Interviewer: The target is subtilisin-chymotrypsin inhibitor-2A from Triticinae, with this sequence: MESGGATAGVGAEKNSWPEVVGLSSEEAKKKIIEHKPDASVHVVPADSFVTMDYNTGRVRVFVDSNDKVTKAPRIG

The starting design is an 87-residue minibinder: QSREEKIELLRLNRRFLRRNVALGKITKTQALALWRAALRAFRDGAKMASPSLGGNYDYDPAEVADYDDDPAFDAYLREELERVAAQ

A model of the two together, with the target as the first chain:
């Protein structure tokens, strides 16, 4: 059985996307889905109160009135 | 995440919602909807997060600790929590 040598088997899972702050919701969603294809991306207004349930398949994207991401999205 | 930790998050949420009603950022009707969603998540066994406005999960609970502007509303929220926590 051949082993391919070094692997990236020890992984920190990406759980936030600080790099999308300031992008549009569409651009942010694209980058989130590229990394986490199974994500349910919820775009919400930046002044929203949100529910307290923690959902590992959900990524909320908070946007201002110009459709720009205001906080780093995270799983939850 | 233990049951006790979830109950403490709900107590924090009660204070968070009261503060935001008193500040005029949400109505009592909106706060009740959020409160009941939190109680439902607890009842359903969900993992729970801190309360949040706009993705900000850090607020100063000291500003809420002395905020007793509507004790009947607070008592209603507390009684709902106690019923759900006893289940």
């Amino acid at each position: 059985m051949e082993s391919g040598g070094a692997t990236a088997g020890v992984g920190a899972e990406k759980n936030s996307w600080p790099e999308v702050v300031g992008l549009s919701s569409e651009e942010a969603k694209k980058k989130i889905i590229e990394h986490k294809p199974d994500a349910s991306v919820h775009v919400v207004p930046a002044d929203s109160f949100v529910t307290m349930d923690y959902n590992t398949g959900r990524v909320r994207v908070f946007v201002d009135s110009n459709d720009k991401v205001t906080k780093a999205p995270r799983i939850g | 995440q233990s049951r006790e930790e979830k109950i403490e998050l709900l107590r924090l949420n009660r204070r968070f919602l009261r503060r935001n009603v008193a500040l005029g950022k949400i109505t009592k009707t909106q706060a009740l909807a959020l409160w009941r969603a939190a109680l439902r998540a607890f009842r359903d066994g969900a993992k729970m997060a801190s309360p949040s406005l706009g993705g900000n999960y850090d607020y100063d609970p000291a500003e809420v600790a002395d905020y007793d502007d509507d004790p009947a509303f607070d008592a209603y929220l507390r009684e709902e929590l106690e019923r759900v926590a006893a289940q």

How does it sit?

Designer: Every structure and outcome here is a computed prediction, untested by experiment. The binder's loop runs alongside a target loop, with backbone hydrogen bonds joining binder Lys47, Ala49, Ser52 and Gly54 to target Tyr54, Met52, Val50 and Ser48, respectively. Target Phe49 is surrounded by binder Phe16, Asn20, Lys25, Ile26, Leu34 and Leu53, and target Met52 by binder Asn13, Ala38 and Met48. Each step changes the template, meaning the best design so far, and is compared with it.

Interviewer: Categorise asparagine in place of the binder's Tyr57: affinity-enhancing, affinity-reducing or affinity-neutral?

Designer: Affinity-reducing, by prediction. This loop tyrosine lies against target Arg74, and with asparagine the binder has no reliable placement. An aromatic ring offers arginine a broad surface that a short amide probably cannot replace.

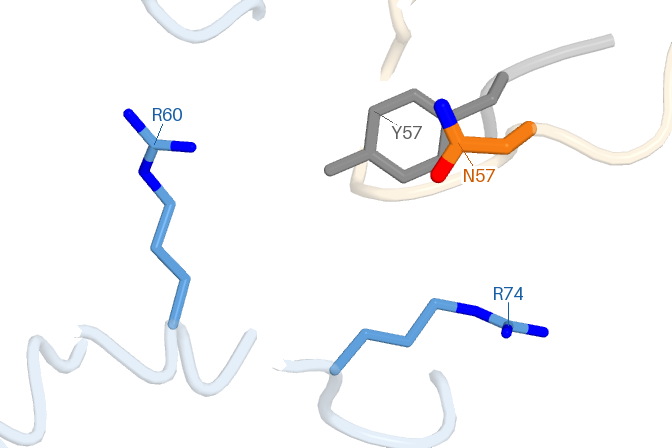
Asparagine in place of Tyr57 near target Arg60 and Arg74, with the old side chain gray, the new one orange and target residues blue. Each close-up shows one of several predicted models, with close polar atoms joined by dashes; only those that persist from model to model count as bonds in the text.

Interviewer: Explain what arginine in place of Asn13 does to binding.

Designer: It is predicted to impair binding. Asn13, in the binder's first helix, rests against target Met52, whereas the arginine variant yields no trustworthy complex. A long, charged side chain may be hard to accommodate beside that methionine.

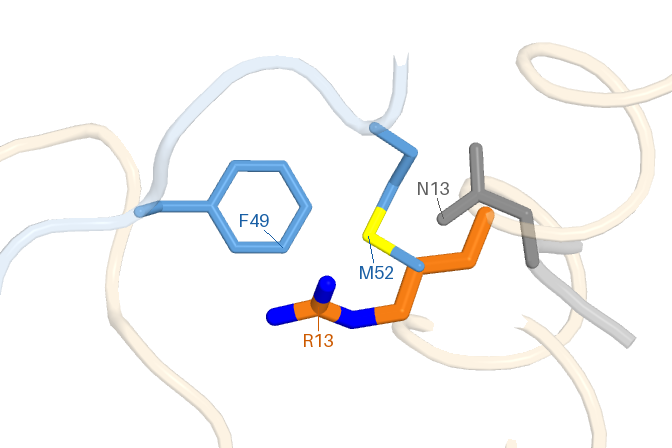
Arginine in place of Asn13, with target Phe49 and Met52.

Interviewer: Does phenylalanine in place of Leu10 hurt binding?

Designer: Yes, it is expected to hurt. Leu10, also in the first helix, only grazes target Met52, yet phenylalanine leaves the docking uncertain. So light a contact doesn't explain the loss, though the ring might disturb the binder's own packing.

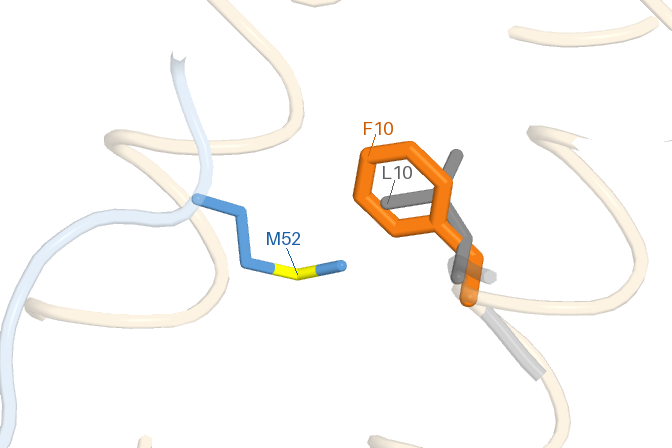
Phenylalanine in place of Leu10 near target Met52, with the variant laid onto the template's pose.

Interviewer: Before I put phenylalanine in place of Leu53 on the order sheet, does it hurt binding?

Designer: No, it's essentially neutral in the prediction. The loop leucine meets target Asp47 and Phe49, and phenylalanine keeps those contacts while adding target Ser48. Either hydrophobic side chain seems adequate, and the template keeps leucine.

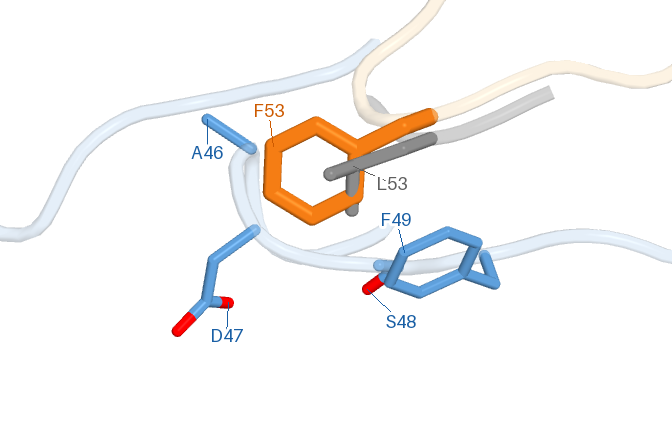
Phenylalanine in place of Leu53, with target Ala46, Asp47, Ser48 and Phe49.

Interviewer: How would you categorise glutamine in place of Ala49?

Designer: As affinity-enhancing, in the prediction. The loop alanine offers just a backbone hydrogen bond to target Met52. Glutamine keeps it, nestles against target Met52 and Tyr54, and forms hydrogen bonds to target Arg74 and the backbone of target Asp53 and Gly76. The gain probably comes from its reach and an amide that can both donate and accept hydrogen bonds. Gln49 joins the template.

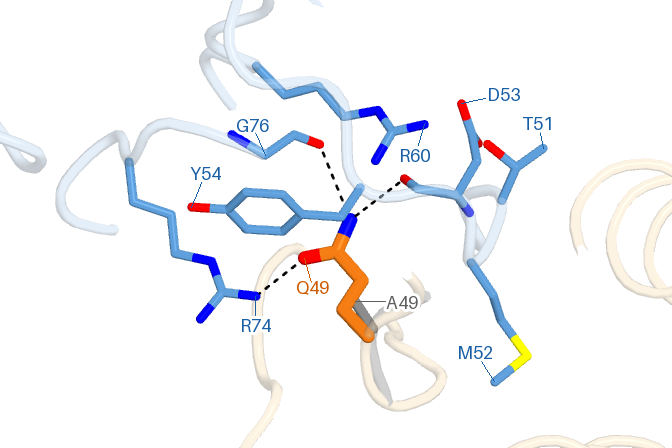
Glutamine in place of Ala49, with target residues including Met52, Asp53, Tyr54, Arg74 and Gly76.

Interviewer: What does valine in place of Met48 do to binding?

Designer: It severely impairs predicted binding. The binder's loop methionine lies against target Met52, and with valine no convincing arrangement emerges. Valine is shorter and branches right beside the backbone, so it may fall short of its partner or crowd the loop.

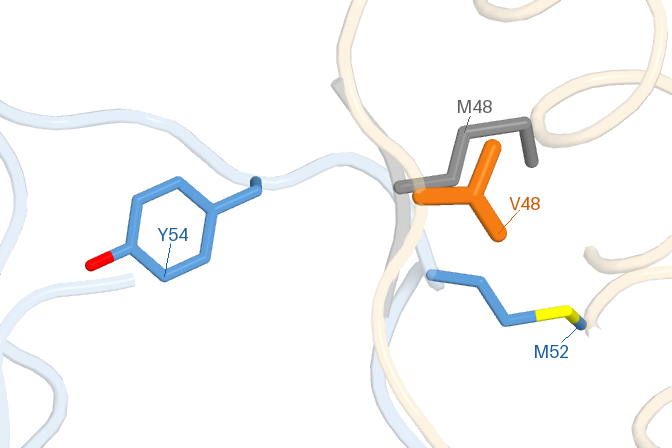
Valine in place of Met48, with target Met52 and Tyr54.

Interviewer: Take lysine in place of Leu10, threonine in place of Ala37 and alanine in place of Leu53. Do they hurt binding?

Designer: Yes, the computed loss is large, and the binder's position becomes uncertain. In the template, Leu10 brushes target Met52, Ala37 in the second helix brushes target Thr51, and Leu53 covers target Asp47 and Phe49. Removing hydrophobic bulk at 53 is a plausible cause, but this step can't separate the changes.

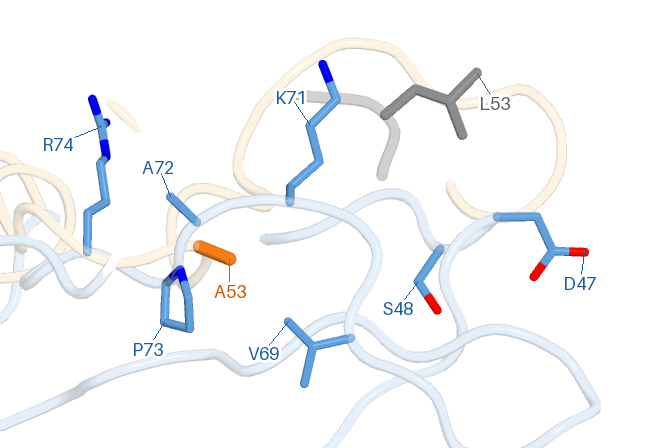
Alanine in place of Leu53, laid onto the template's pose, with target residues including Asp47, Ser48 and Arg74.

Interviewer: Before I order glutamate in place of Ala41, would binding suffer?

Designer: Yes, predicted binding suffers. Ala41, in the second helix, now has only slight contact with target Asp53. Glutamate presses closer, bringing negative charges together, and their repulsion is the likely problem. Binder Lys25 also loses target Phe49, and binder Ser52 loses its backbone bond to target Val50.

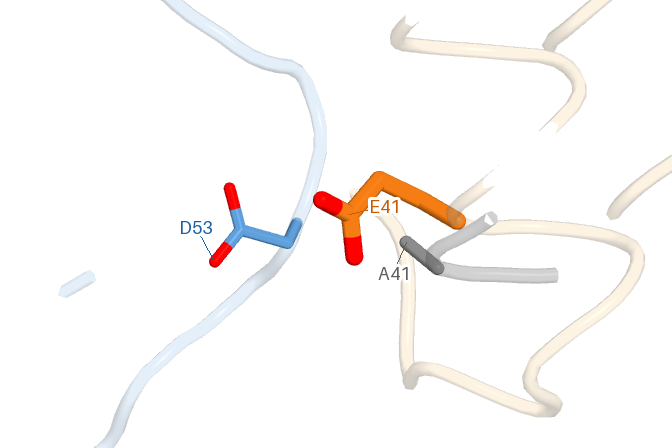
Glutamate in place of Ala41, with target Asp53.

Interviewer: Categorise tyrosine in place of Met48.

Designer: Strongly affinity-reducing, as modelled. Where methionine fits against target Met52, tyrosine gives no dependable complex. Since valine also fares badly, I infer that shape matters here, and that a rigid ring is too bulky.

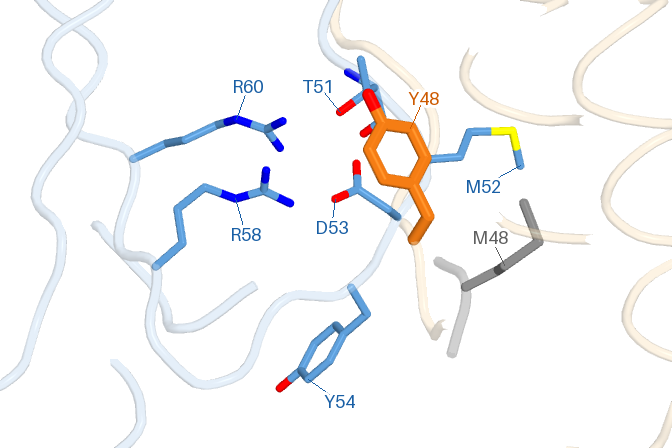
Tyrosine in place of Met48, laid onto the template's pose, with target residues including Met52, Asp53 and Tyr54.

Interviewer: Explain the effect of tyrosine in place of Phe16.

Designer: It impairs binding in the prediction. Either ring at this first-helix position contacts target Phe49, but with tyrosine, binder Lys25 no longer does. The added hydroxyl may unsettle the largely hydrophobic cluster around the target's ring.

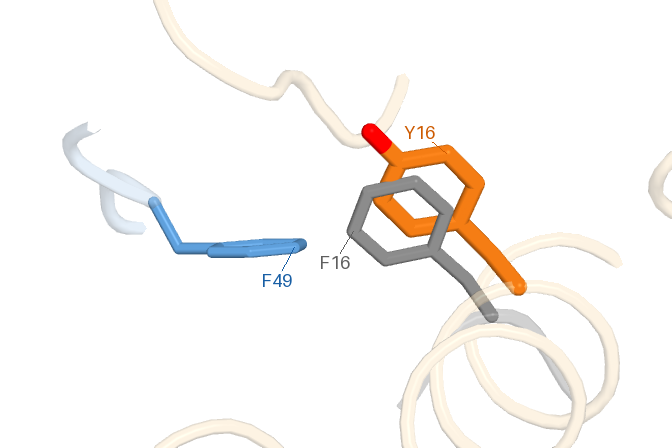
Tyrosine in place of Phe16, with target Phe49.

Interviewer: Does alanine in place of Ser52 hurt binding?

Designer: Yes, it is predicted to hurt badly. The binder's serine makes a backbone hydrogen bond to target Val50, while alanine holds no lasting contact. Binder Leu53 also lets go of target Asp47 and Phe49, and binder Gly54 loses its backbone bond to target Ser48. Alanine has the same backbone atoms, so perhaps the serine hydroxyl keeps this stretch of loop in shape.

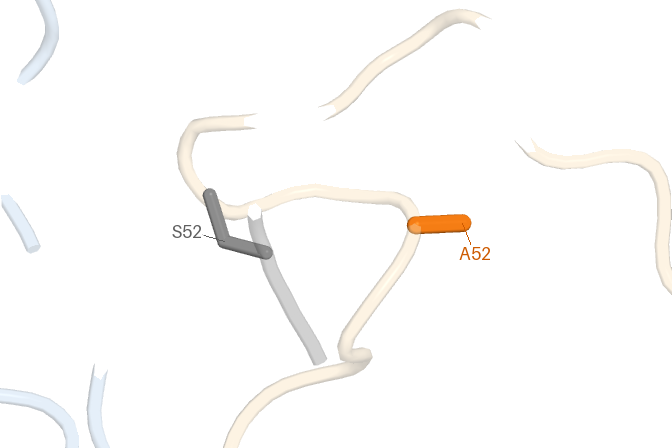
Alanine in place of Ser52, with the old binder laid onto the new pose and no target residue close enough to draw.

Interviewer: Before proline in place of Ala38 goes on the order sheet, does it hurt binding?

Designer: Yes, expected binding suffers greatly. Ala38 sits against target Met52 from the second helix, and proline leaves no credible docked structure. Lacking the backbone hydrogen that a helix relies on, proline probably distorts this side of the pocket.

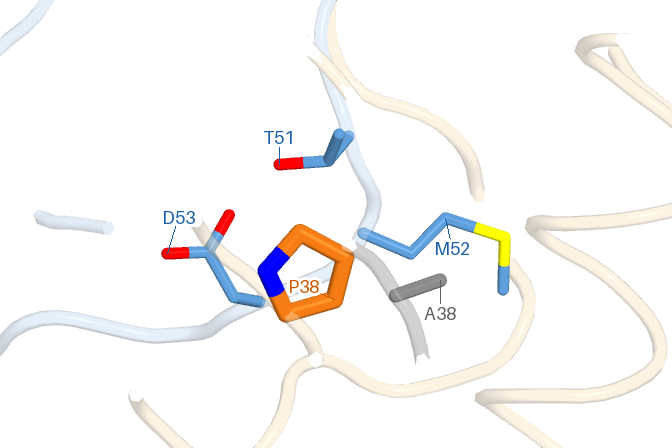
Proline in place of Ala38, with target Thr51, Met52 and Asp53.

Interviewer: Which category fits alanine in place of Lys47?

Designer: It is predicted to be affinity-enhancing. The loop lysine both leans on target Tyr54 and makes a backbone hydrogen bond to it, and alanine keeps only the bond. The contacts don't explain the gain, although shedding a flexible, positive side chain might help against a site containing several arginines. Ala47 enters the template.

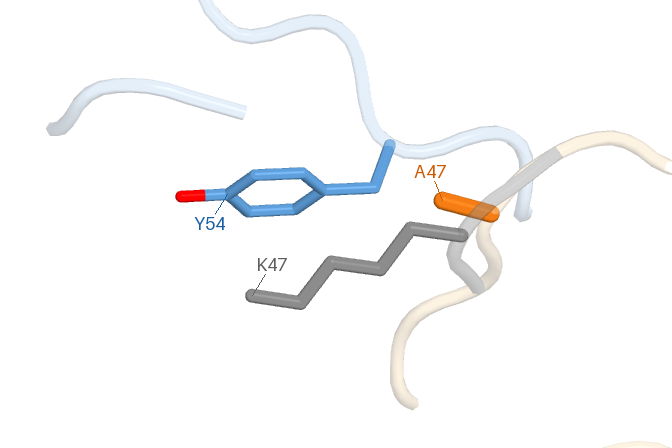
Alanine in place of Lys47, with target Tyr54.

Interviewer: Explain what leucine in place of Met48 does.

Designer: It leaves predicted binding about unchanged. Leucine meets target Met52 much as methionine does. It reaches further than valine and is less bulky than tyrosine, which suggests this position wants a medium-sized hydrophobic chain without branching next to the backbone. The template keeps methionine at this step.

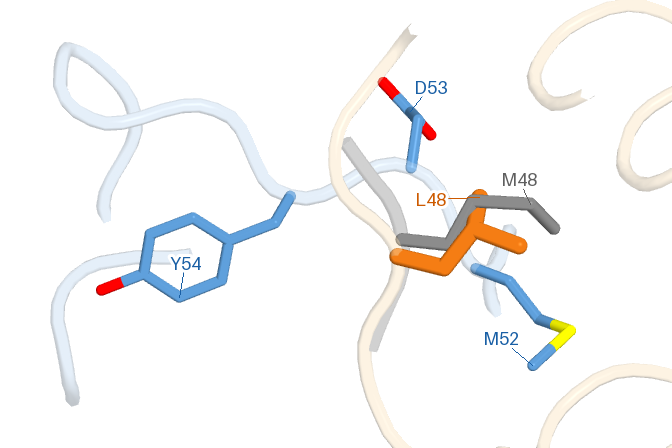
Leucine in place of Met48, with target Met52, Asp53 and Tyr54.

Interviewer: Is binding hurt by aspartate in place of Ala47, glutamine in place of Ser50 and lysine in place of Pro51?

Designer: Yes, severely, according to the prediction. Asp47 keeps the backbone bond to target Tyr54, but positions 50 and 51 go from skimming target Met52 to having no stable contact. The binder shifts, bringing its Leu34 against target Val50 and its Ala41 against target Asp53. Meanwhile, binder Gln49 loses its side-chain contact with target Met52 and its bond to target Gly76, and binder Ser52 loses its bond to target Val50. Removing the proline may loosen the loop, but no single change can be blamed.

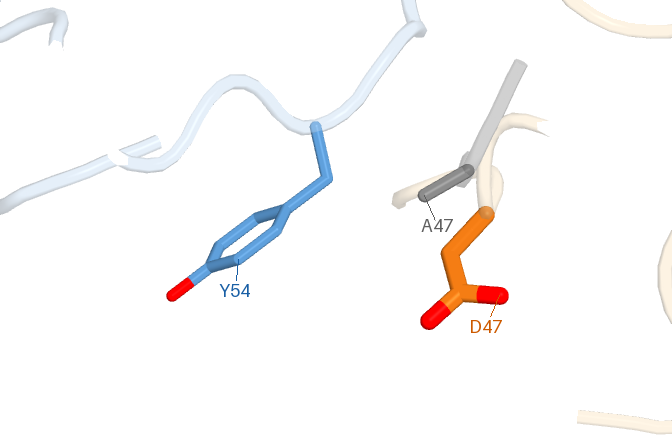
Aspartate in place of Ala47, with target Tyr54.

Interviewer: Before I order valine in place of Ile26, leucine in place of Met48 and proline in place of Ser50, do they hurt binding?

Designer: No, together they are predicted to help, and all of them go into the template. Val26, in a binder loop, retains the contact with target Phe49, and Leu48 retains target Met52. Pro50 lightly touches target Met52, as serine does, and now target Arg74 too. Proline might stiffen the loop usefully, but leucine alone is neutral and the other changes aren't isolated, so the credit is unresolved. Binder Ser52 loses its backbone bond to target Val50, so that bond appears dispensable here.

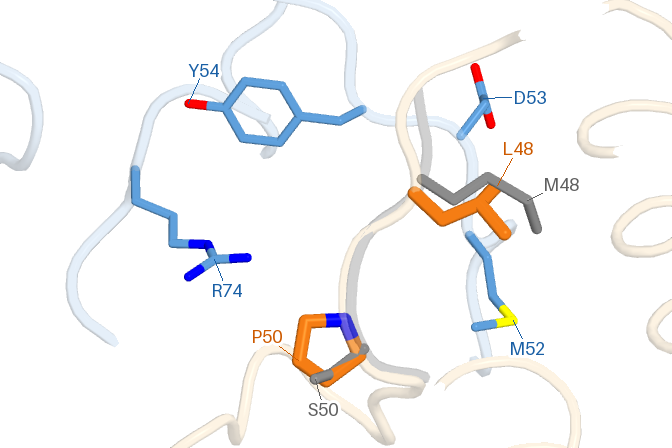
Leucine in place of Met48 and proline in place of Ser50, with target Met52, Asp53, Tyr54 and Arg74.

Interviewer: Categorise tyrosine in place of Leu10, glutamine in place of Leu53 and valine in place of Asn56.

Designer: Sharply affinity-reducing, by prediction, with no reliable binding arrangement. In the template, Leu10 is at the fringe of target Met52, Leu53 lies against target Asp47 and Phe49, and the loop's Asn56 just reaches target Lys71. A ring at 10 echoes the unfavorable phenylalanine, and glutamine makes a hydrophobic contact polar. Either could contribute, as could the valine.

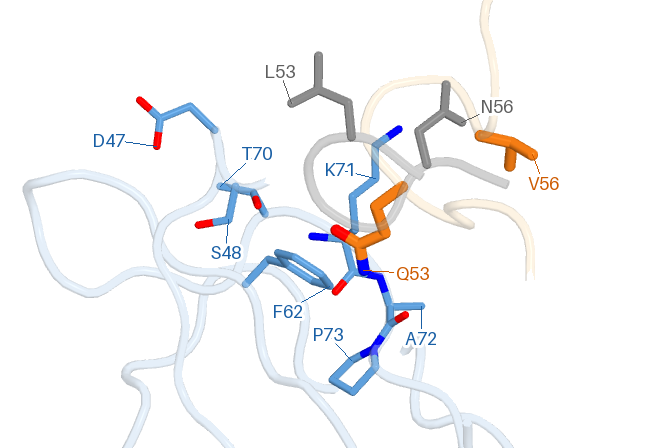
Glutamine in place of Leu53 and valine in place of Asn56, laid onto the template's pose, with target residues including Asp47, Ser48 and Lys71.

Interviewer: Which design comes out best overall?

Designer: The one carrying Val26, Ala47, Leu48, Gln49 and Pro50. It is predicted to bind far better than the starting design, with a confidently modelled interface. Its sequence is: QSREEKIELLRLNRRFLRRNVALGKVTKTQALALWRAALRAFRDGAALQPPSLGGNYDYDPAEVADYDDDPAFDAYLREELERVAAQ

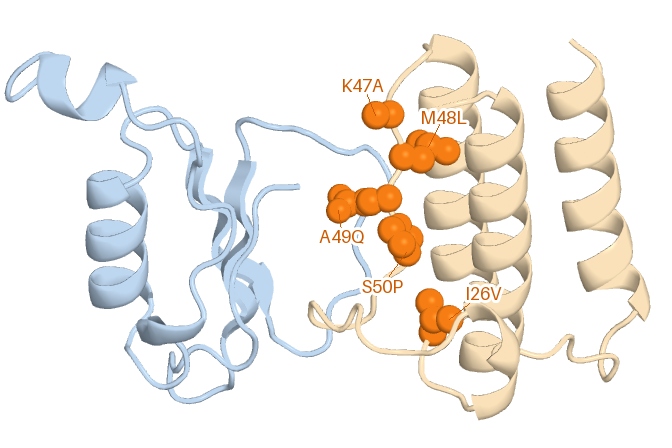
The whole final complex, with the target pale blue, the binder pale orange and the side chains that differ from the start as orange spheres.

Interviewer: What does this target want from a binder?

Designer: The predictions favor a loop that pairs with the target's backbone through binder positions 47, 49 and 54, together with close packing around target Phe49 and Met52. Around Phe49, they favor binder Phe16 and leucine or phenylalanine at 53, supported by Asn20, Lys25, Val26 and Leu34. Around Met52, they favor binder Asn13, Ala38 and methionine or leucine at 48.

Binder Gln49 supplies hydrogen bonds to the target's backbone and Arg74, and binder Tyr57 gives that arginine an aromatic partner. Alanine is preferred to lysine at binder position 47, and serine to alanine at 52. Pro50 is supported only in combination.

On the binder, they argue against a negative charge at 41 facing target Asp53, proline at helical position 38, arginine at 13, an added hydroxyl at 16, and valine or tyrosine at 48. Leu10 is best left alone despite its slight contact, and small or polar residues at 53 remain suspect, although they appear only alongside other changes.